The target is bacterial glycine cleavage system H protein: MKFTEEHEWLREEDGEMVVGITIHAAEQLGDVVFVELPEEGTVVSKDDEVVVIESVKAASDILAPVDGEITEVNSALADNPSLVNEDPQGDAWFFKMKISDPSQLDEFMDEAGYQKFIG

The starting nanobody, numbered sequentially rather than by an antibody scheme: EVQLVESGGGVVQPGGSLRLSCAASGFSISNYTLYWYRQAAGIERELIARIDDKGKTFYVDSVKGRFTISRDNSENTMYLQMNSLRAEDTGLYYCAAIDRGIRRWLHEFYWGQGTLVTVSS

Co-folded model of the target and the binder:
Amino acid sequence: MKFTEEHEWLREEDGEMVVGITIHAAEQLGDVVFVELPEEGTVVSKDDEVVVIESVKAASDILAPVDGEITEVNSALADNPSLVNEDPQGDAWFFKMKISDPSQLDEFMDEAGYQKFIG
Amino acid sequence: EVQLVESGGGVVQPGGSLRLSCAASGFSISNYTLYWYRQAAGIERELIARIDDKGKTFYVDSVKGRFTISRDNSENTMYLQMNSLRAEDTGLYYCAAIDRGIRRWLHEFYWGQGTLVTVSS
């Protein structure tokens, strides 16, 4: 599992990348009340804004961690945004994507590195 | 100085309509996402409607089809048209704004002071 400085986790599943936010990120947001997911089939570039997350006190975005194409979204999050707080690294995955260039993953942290990054 | 000032609240019978306004000063709303929240006595604020800088809207299910959010960037004002009002719509209505043009992990809201809507027979 890889982690970004933008508090995203990245997991490979069946040749695609699954993307979500960390427990730390969910705690910083507080009670999530709104999630806007991208359309499946959207072509993205690294750092494009792809998901909007809003809580009772704050807002954040999930950025595309790498170049690629969105293949699947977790529509349960739009219906039940609080799942982001309940199971951020499990059931609350946001989207899956195909990656154009796997070398873009080389800069990301493992879990130990991420834990040091957040302190 | 960034300010948001709500107006248009009042007392209305069930089934009635009200139009709320949110006038912004100290900044241009053109790059901002704008929101209506409401707060009934004794509970936390809840999101009810959202409009982004491109005019795309979102409504929670409890108001969908009855409320319409809009923005007029030339008047620096956001609106909420509320139709078919119900007793459960009673509460203090806040406008809020967030600058999506600044990239950060977390963005905190700018808030107005609120305008009271009372729906009673």
């Amino acid at each position: 599992m890889k982690f970004t400085e933008e508090h995203e986790w990245l997991r490979e599943e069946d040749g695609e990348m699954v993307v979500g936010i960390t427990i730390h990120a969910a705690e910083q947001l507080g009670d999530v009340v709104f999630v806007e997911l991208p359309e499946e089939g959207t072509v993205v570039s690294k750092d494009d804004e792809v998901v909007v997350i809003e809580s009772v006190k704050a807002a954040s975005d999930i950025l595309a961690p790498v170049d690629g194409e969105i293949t699947e979204v977790n529509s349960a999050l739009a219906d039940n945004p609080s799942l982001v707080n309940e199971d951020p690294q499990g059931d609350a995955w946001f989207f899956k994507m195909k990656i154009s260039d796997p070398s873009q993953l080389d800069e990301f942290m493992d879990e130990a590195g991420y834990q040091k990054f957040i302190g | 100085e960034v300010q948001l000032v709500e107006s248009g609240g009042g007392v209305v019978q069930p089934g009635g309509s009200l139009r709320l306004s949110c006038a912004a000063s100290g900044f241009s709303i053109s790059n901002y996402t704008l929101y209506w929240y409401r707060q009934a006595a004794g509970i936390e604020r809840e999101l009810i409607a959202r409009i982004d800088d491109k005019g795309k809207t979102f409504y929670v299910d409890s108001v969908k089809g009855r409320f319409t959010i809009s923005r007029d960037n030339s008047e620096n004002t956001m609106y909420l048209q509320m139709n078919s009002l119900r007793a459960e719509d009673t509460g203090l209505y806040y406008c809020a704004a967030i600058d999506r043009g600044i990239r950060r992990w977390l963005h905190e809201f700018y808030w107005g002071q609120g305008t009271l809507v009372t729906v009673s027979s």

All structures and binding effects here are computed predictions that only experiments could confirm.

## Mutant 1: position 109

The binder's Phe109, in CDR3, rests against target Lys57 and Ala58. Does p.Phe109Ile reduce predicted affinity?

Yes, it does. No reliable pose emerges to explain why, and the starting design remains the current lead.

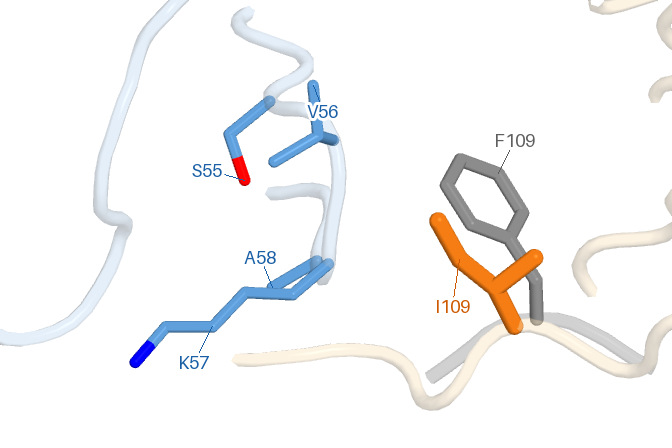
The p.Phe109Ile edit beside target Lys57 and Ala58, with the old side chain gray, the new one orange and target residues blue. Here and below, any dashes link polar atoms that lie close in one sampled model; the text counts only contacts that most of the models share.

## Mutant 2: CDR2 and CDR3

Binder Phe58 touches target Phe34, Arg100 forms salt bridges with target Glu54 and Asp61, and His107 shares a backbone hydrogen bond with target Ala59. Do p.Phe58Trp, p.Arg100Lys and p.His107Trp push predicted affinity up or down?

Up, and all three carry forward. Trp58 still touches target Phe34, while Lys100 pairs with target Glu49 instead. Trp107 keeps the backbone bond and adds contact with target Ser60 and Asp61. That extra packing may help, though no edit is isolated.

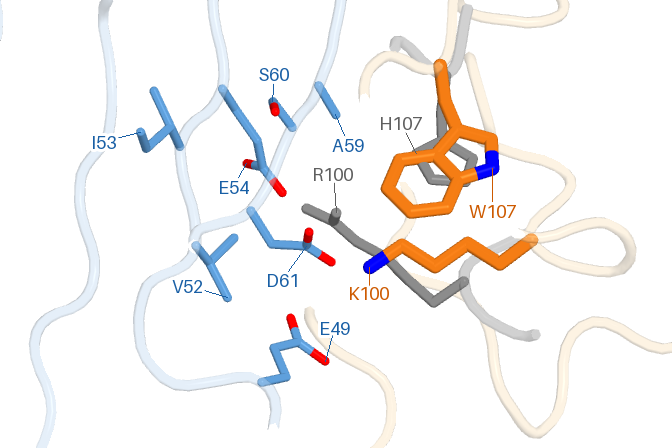
The p.Arg100Lys and p.His107Trp edits near target Glu49, Glu54 and Asp61.

## Mutant 3: CDR1 and CDR2

Binder Tyr35 touches and hydrogen-bonds to target Glu54, while binder Ser28 and Asp53 have no steady contacts. If we make p.Ser28Thr, p.Tyr35Glu and p.Asp53Glu, do we lose predicted affinity?

No, we gain it, and this becomes the current lead. The contacts do not readily explain why: Thr28 and Glu53 remain unengaged, and Glu35 puts a negative charge near target Glu54. Neighbouring contacts shift, with binder Ile98 now reaching that glutamate, so the benefit may be indirect.

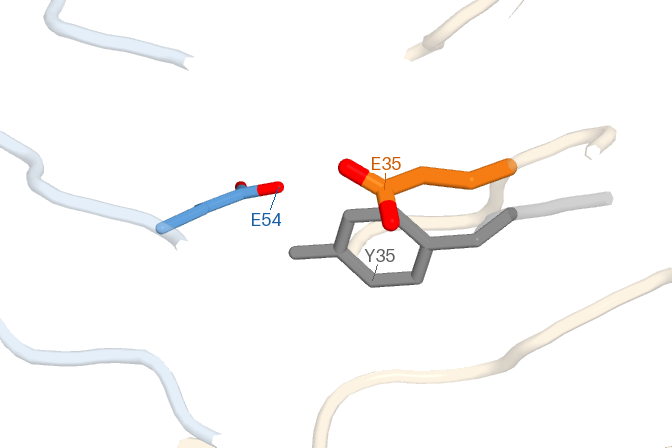
The p.Tyr35Glu edit beside target Glu54.

## Mutant 4: within CDR3

Binder Trp105 nestles among target His7, Ala25, Leu29 and Ser60 and hydrogen-bonds to target Gln28. Binder Arg104 grazes target Ser60, and Trp107 lies along target Ala59 to Asp61. True or false: p.Arg104Leu, p.Trp105Tyr and p.Trp107Ser give weaker predicted binding than the current lead?

True. Leu104 settles against target Ser60, but Tyr105 only brushes target Gln28, and Ser107 contacts only target Ala59. Losing the broad surfaces of two tryptophans is a plausible cause.

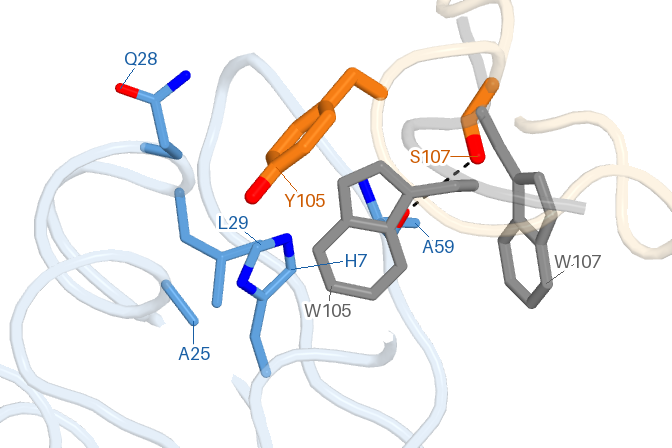
The p.Trp105Tyr and p.Trp107Ser edits near target Gln28 and Ala59, with the old binder overlaid on the new pose.

## Mutant 5: CDR1 and CDR3

Binder Thr33 skims target Glu54, Trp105 fills the patch by target His7 and Leu29, and Phe109 covers target Lys57 to Ala59. Do p.Thr33Lys, p.Trp105Ser and p.Phe109Met reduce predicted affinity?

Yes, sharply, and the binder cannot be placed with confidence. Serine probably leaves the tryptophan's space unfilled, though the other edits may contribute.

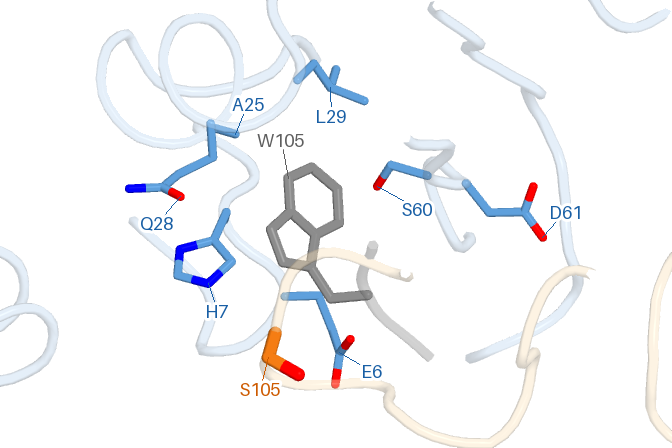
The p.Trp105Ser edit among target His7, Ala25, Gln28 and Leu29.

## Mutant 6: ring to branched chain

In the current lead, Phe109 lies against target Lys57, Ala58 and Ala59. Which way does p.Phe109Ile move predicted affinity here?

Neither way, it seems, so the edit is not kept. Ile109 touches only target Ala58, but binder Trp111 gains contact with target Val56, perhaps compensating.

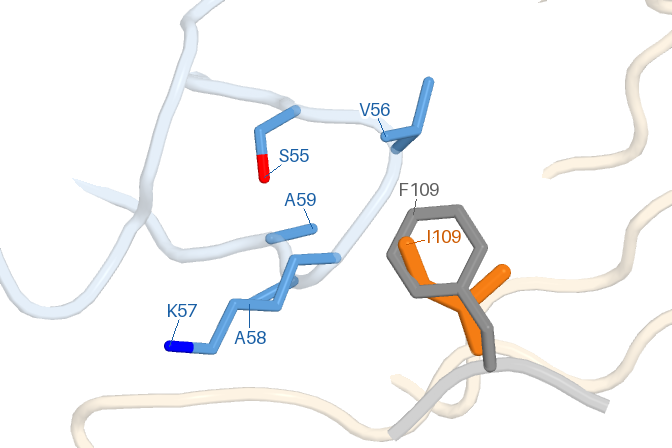
The p.Phe109Ile edit alongside target Ser55 to Ala59.

## Mutant 7: positions 56, 105 and 106

Binder Lys56 forms a salt bridge with target Glu36, while Trp105 and Leu106 meet the target helix at Gln28 and Leu29. If we make p.Lys56Gly, p.Trp105Tyr and p.Leu106Trp, do we lose predicted affinity?

Yes, a great deal, and no dependable pose remains. Removing a charge pair while reshaping two adjacent hydrophobic residues may be more than the interface can absorb.

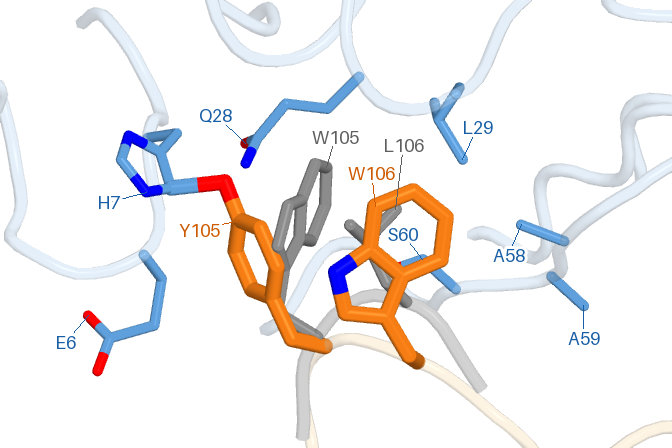
The p.Trp105Tyr and p.Leu106Trp edits near target His7, Gln28 and Leu29.

## Mutant 8: position 98

Binder Ile98, in CDR3, sits against target Glu54 and Ala59. True or false: p.Ile98Asn loosens predicted binding?

True, by a wide margin. Asn98 hardly reaches either residue. Asparagine is similar in size but polar, suggesting that this spot needs nonpolar packing.

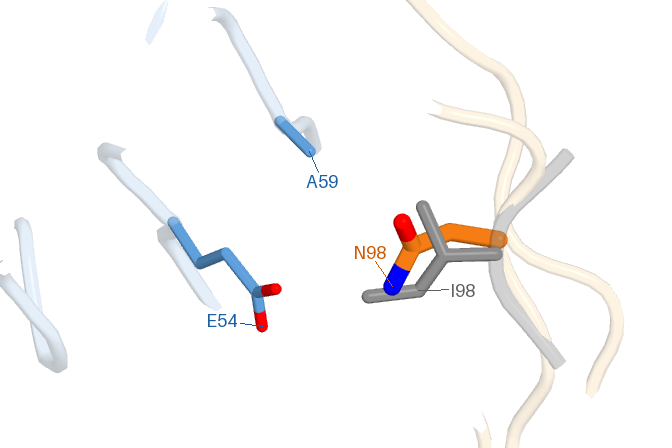
The p.Ile98Asn edit beside target Glu54 and Ala59.

## Mutant 9: positions 35, 106 and 109

Binder Glu35 is near target Glu54, Leu106 touches target Gln28 and Leu29, and Phe109 covers target Lys57 to Ala59. Do p.Glu35Tyr, p.Leu106Gly and p.Phe109His reduce predicted affinity?

Yes, greatly, leaving the pose uncertain. Glycine removes the leucine side chain and may loosen CDR3, but the three effects cannot be separated.

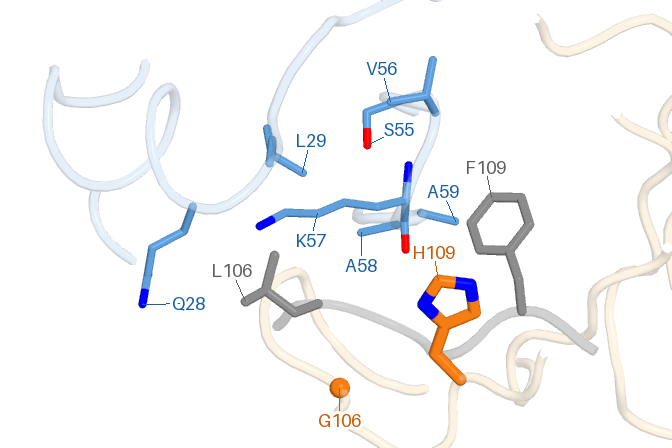
The p.Phe109His and p.Leu106Gly edits near target Gln28, Leu29 and Ala58.

## Mutant 10: position 56

Binder Lys56, in CDR2, pairs with target Glu36. Does p.Lys56Tyr send predicted affinity up or down?

Down. Tyr56 finds no lasting contact, so the missing salt bridge is the likely cost.

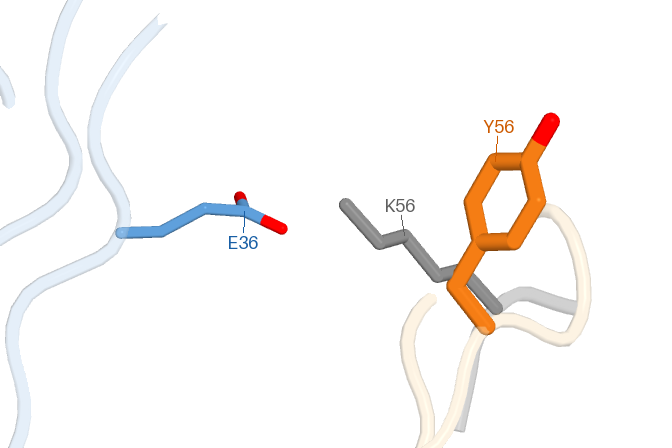
The p.Lys56Tyr edit beside target Glu36.

## Mutant 11: position 50

Binder Arg50, in CDR2, leans on target Phe34 and Glu54, forming a salt bridge with the latter. If we make p.Arg50Tyr, do we lose predicted affinity?

Yes, it falls steeply, and no convincing pose appears. Arginine offers both packing surface and positive charge, a combination tyrosine presumably cannot replace.

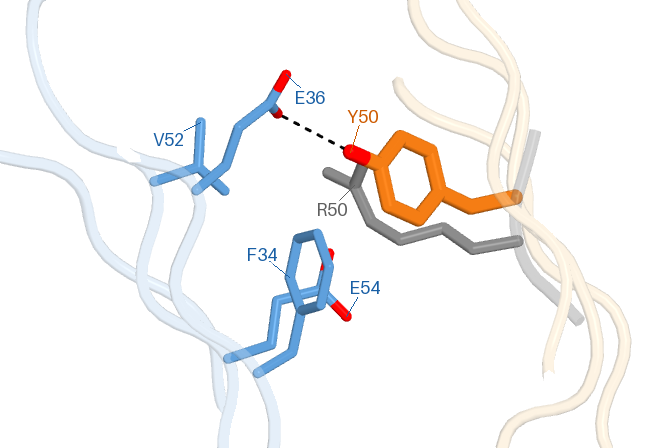
The p.Arg50Tyr edit near target Phe34 and Glu54.

## Mutant 12: position 107

Binder Trp107 lies along target Ala59 to Asp61, with a backbone hydrogen bond to that alanine. True or false: the p.Trp107Arg mutant is predicted to bind less tightly?

False; modelled binding tightens, and this becomes the current lead. Arg107 keeps its backbone bond and packing with target Ala59 and adds a salt bridge to target Asp61. A positive side chain appears to suit this acidic neighbour better than a neutral ring.

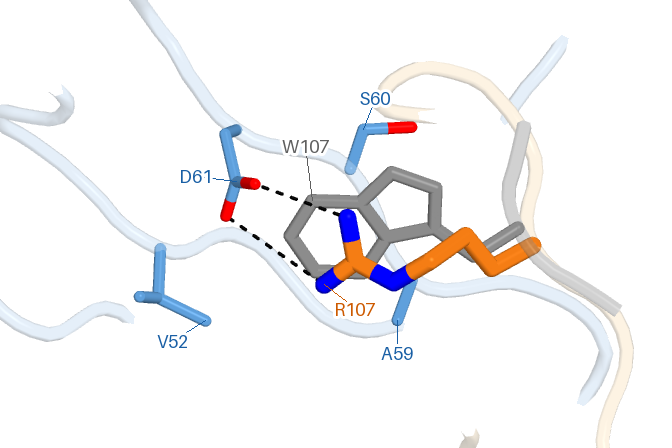
The p.Trp107Arg edit alongside target Ala59, Ser60 and Asp61.

## Mutant 13: position 109 with Arg107

Binder Phe109 still covers target Lys57 to Ala59. With Arg107 in place, does p.Phe109Ile reduce predicted affinity?

No, it raises it, and the edit joins the current lead. Ile109 fits against target Val56, Lys57 and Ala58. Binder Trp111 gains a hydrogen bond to the backbone of target Val56, and Lys100 adds a salt bridge to target Asp61. The same edit hurts in mutant 1 and is neutral in mutant 6, so Arg107 may let the loop settle in a way that favors isoleucine.

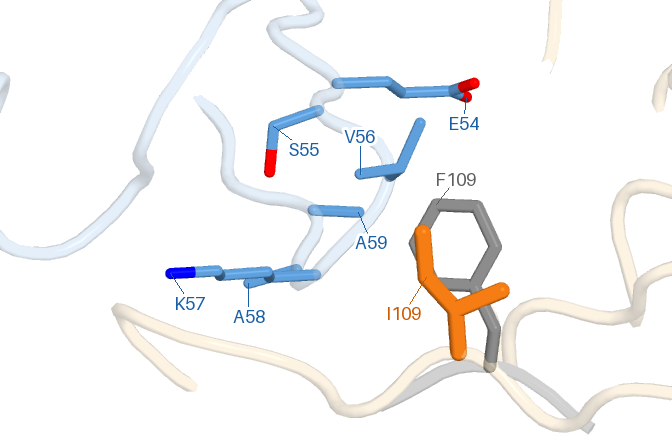
The p.Phe109Ile edit beside target Val56, Lys57 and Ala58.

## Mutant 14: within CDR1

Binder Asn31 has no steady contact, while Thr33 grazes target Glu54 and Glu35 sits near it. Do p.Asn31Thr, p.Thr33Val and p.Glu35Tyr push predicted affinity up or down?

Far down. Thr31 and Val33 add no contacts, and Tyr35 regains its hydrogen bond to target Glu54. However, binder Tyr37 loses contact with target Val56 and binder Trp111 loses its hydrogen bond there, which may outweigh that gain.

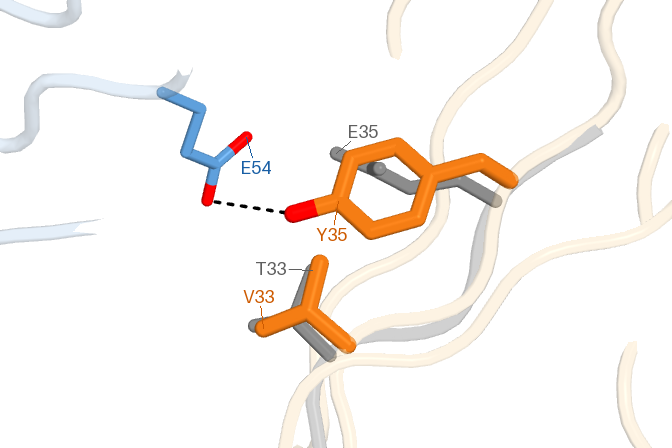
The p.Glu35Tyr and p.Thr33Val edits beside target Glu54.

## Mutant 15: positions 33, 35 and 102

Binder Thr33 and Glu35 lie by target Glu54, while Ile102, in CDR3, has no steady partner. True or false: p.Thr33Val, p.Glu35Tyr and p.Ile102Asn weaken predicted binding?

True, severely. Asn102 stays unengaged, Tyr35 again bonds to target Glu54, and binder Tyr37 and Trp111 both let go of target Val56. This points toward the edits shared with mutant 14, without singling out either.

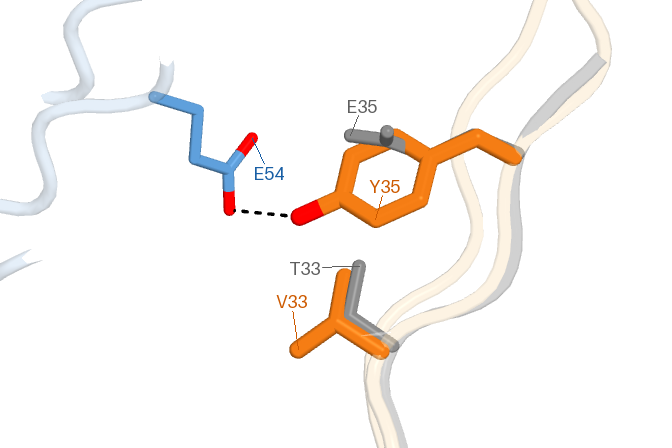
Target Glu54 with the p.Glu35Tyr and p.Thr33Val edits.

## Mutant 16: positions 56, 58 and 109

Binder Lys56 pairs with target Glu36, Trp58 touches target Phe34, and Ile109 spans target Val56 to Ala58. If we make p.Lys56Arg, p.Trp58Pro and p.Ile109Leu, do we lose predicted affinity?

Yes, it falls. Arg56 and Pro58 keep those partners, but Leu109 misses target Lys57. Proline may also strain the binder's backbone, so the cause is unresolved.

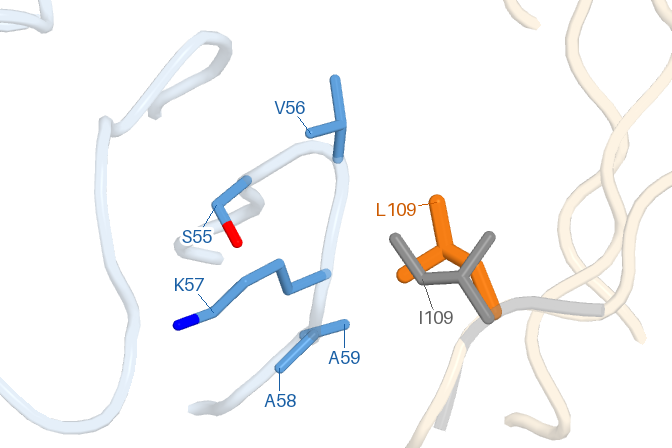
The p.Ile109Leu edit beside target Val56, Lys57 and Ala58.

## What this target wants

The best design is mutant 13, with a confidently modelled interface and far better predicted binding than the start. It carries p.Ser28Thr, p.Tyr35Glu, p.Asp53Glu, p.Phe58Trp, p.Arg100Lys, p.His107Arg and p.Phe109Ile.

Its sequence: EVQLVESGGGVVQPGGSLRLSCAASGFTISNYTLEWYRQAAGIERELIARIDEKGKTWYVDSVKGRFTISRDNSENTMYLQMNSLRAEDTGLYYCAAIDKGIRRWLREIYWGQGTLVTVSS

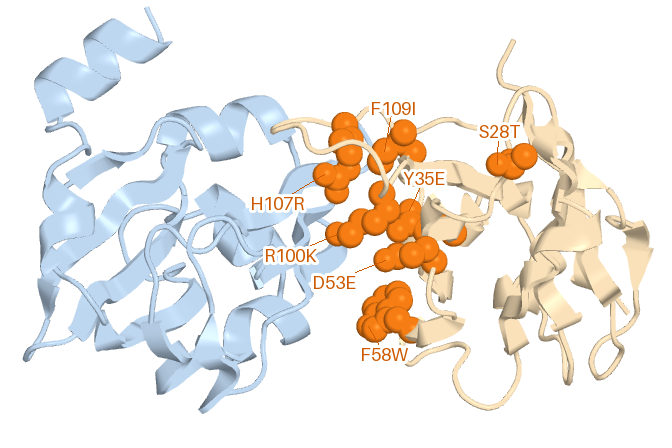
The final complex, with the target pale blue, the binder pale orange and side chains that differ from the start as orange spheres.

The predictions favor positive binder side chains facing the target's acids: Arg50 at target Glu54, Lys56 at target Glu36 and Arg107 at target Asp61, each supported by a single edit. Lys100 fits the same pattern.

They also favor nonpolar packing, most clearly from binder Ile98. Binder Trp58 covers target Phe34, and binder Trp105 and Leu106 meet the target helix, though these positions are only tested in combinations. Ile109 helps only with Arg107 present.

Avoid removing those positive charges, making binder position 98 polar, shrinking Trp105 or disturbing the framework contacts with target Val56. Finally, the predictions favor designs with binder Glu35 over those with Tyr35, despite the like charge nearby, although that swap is never tested alone.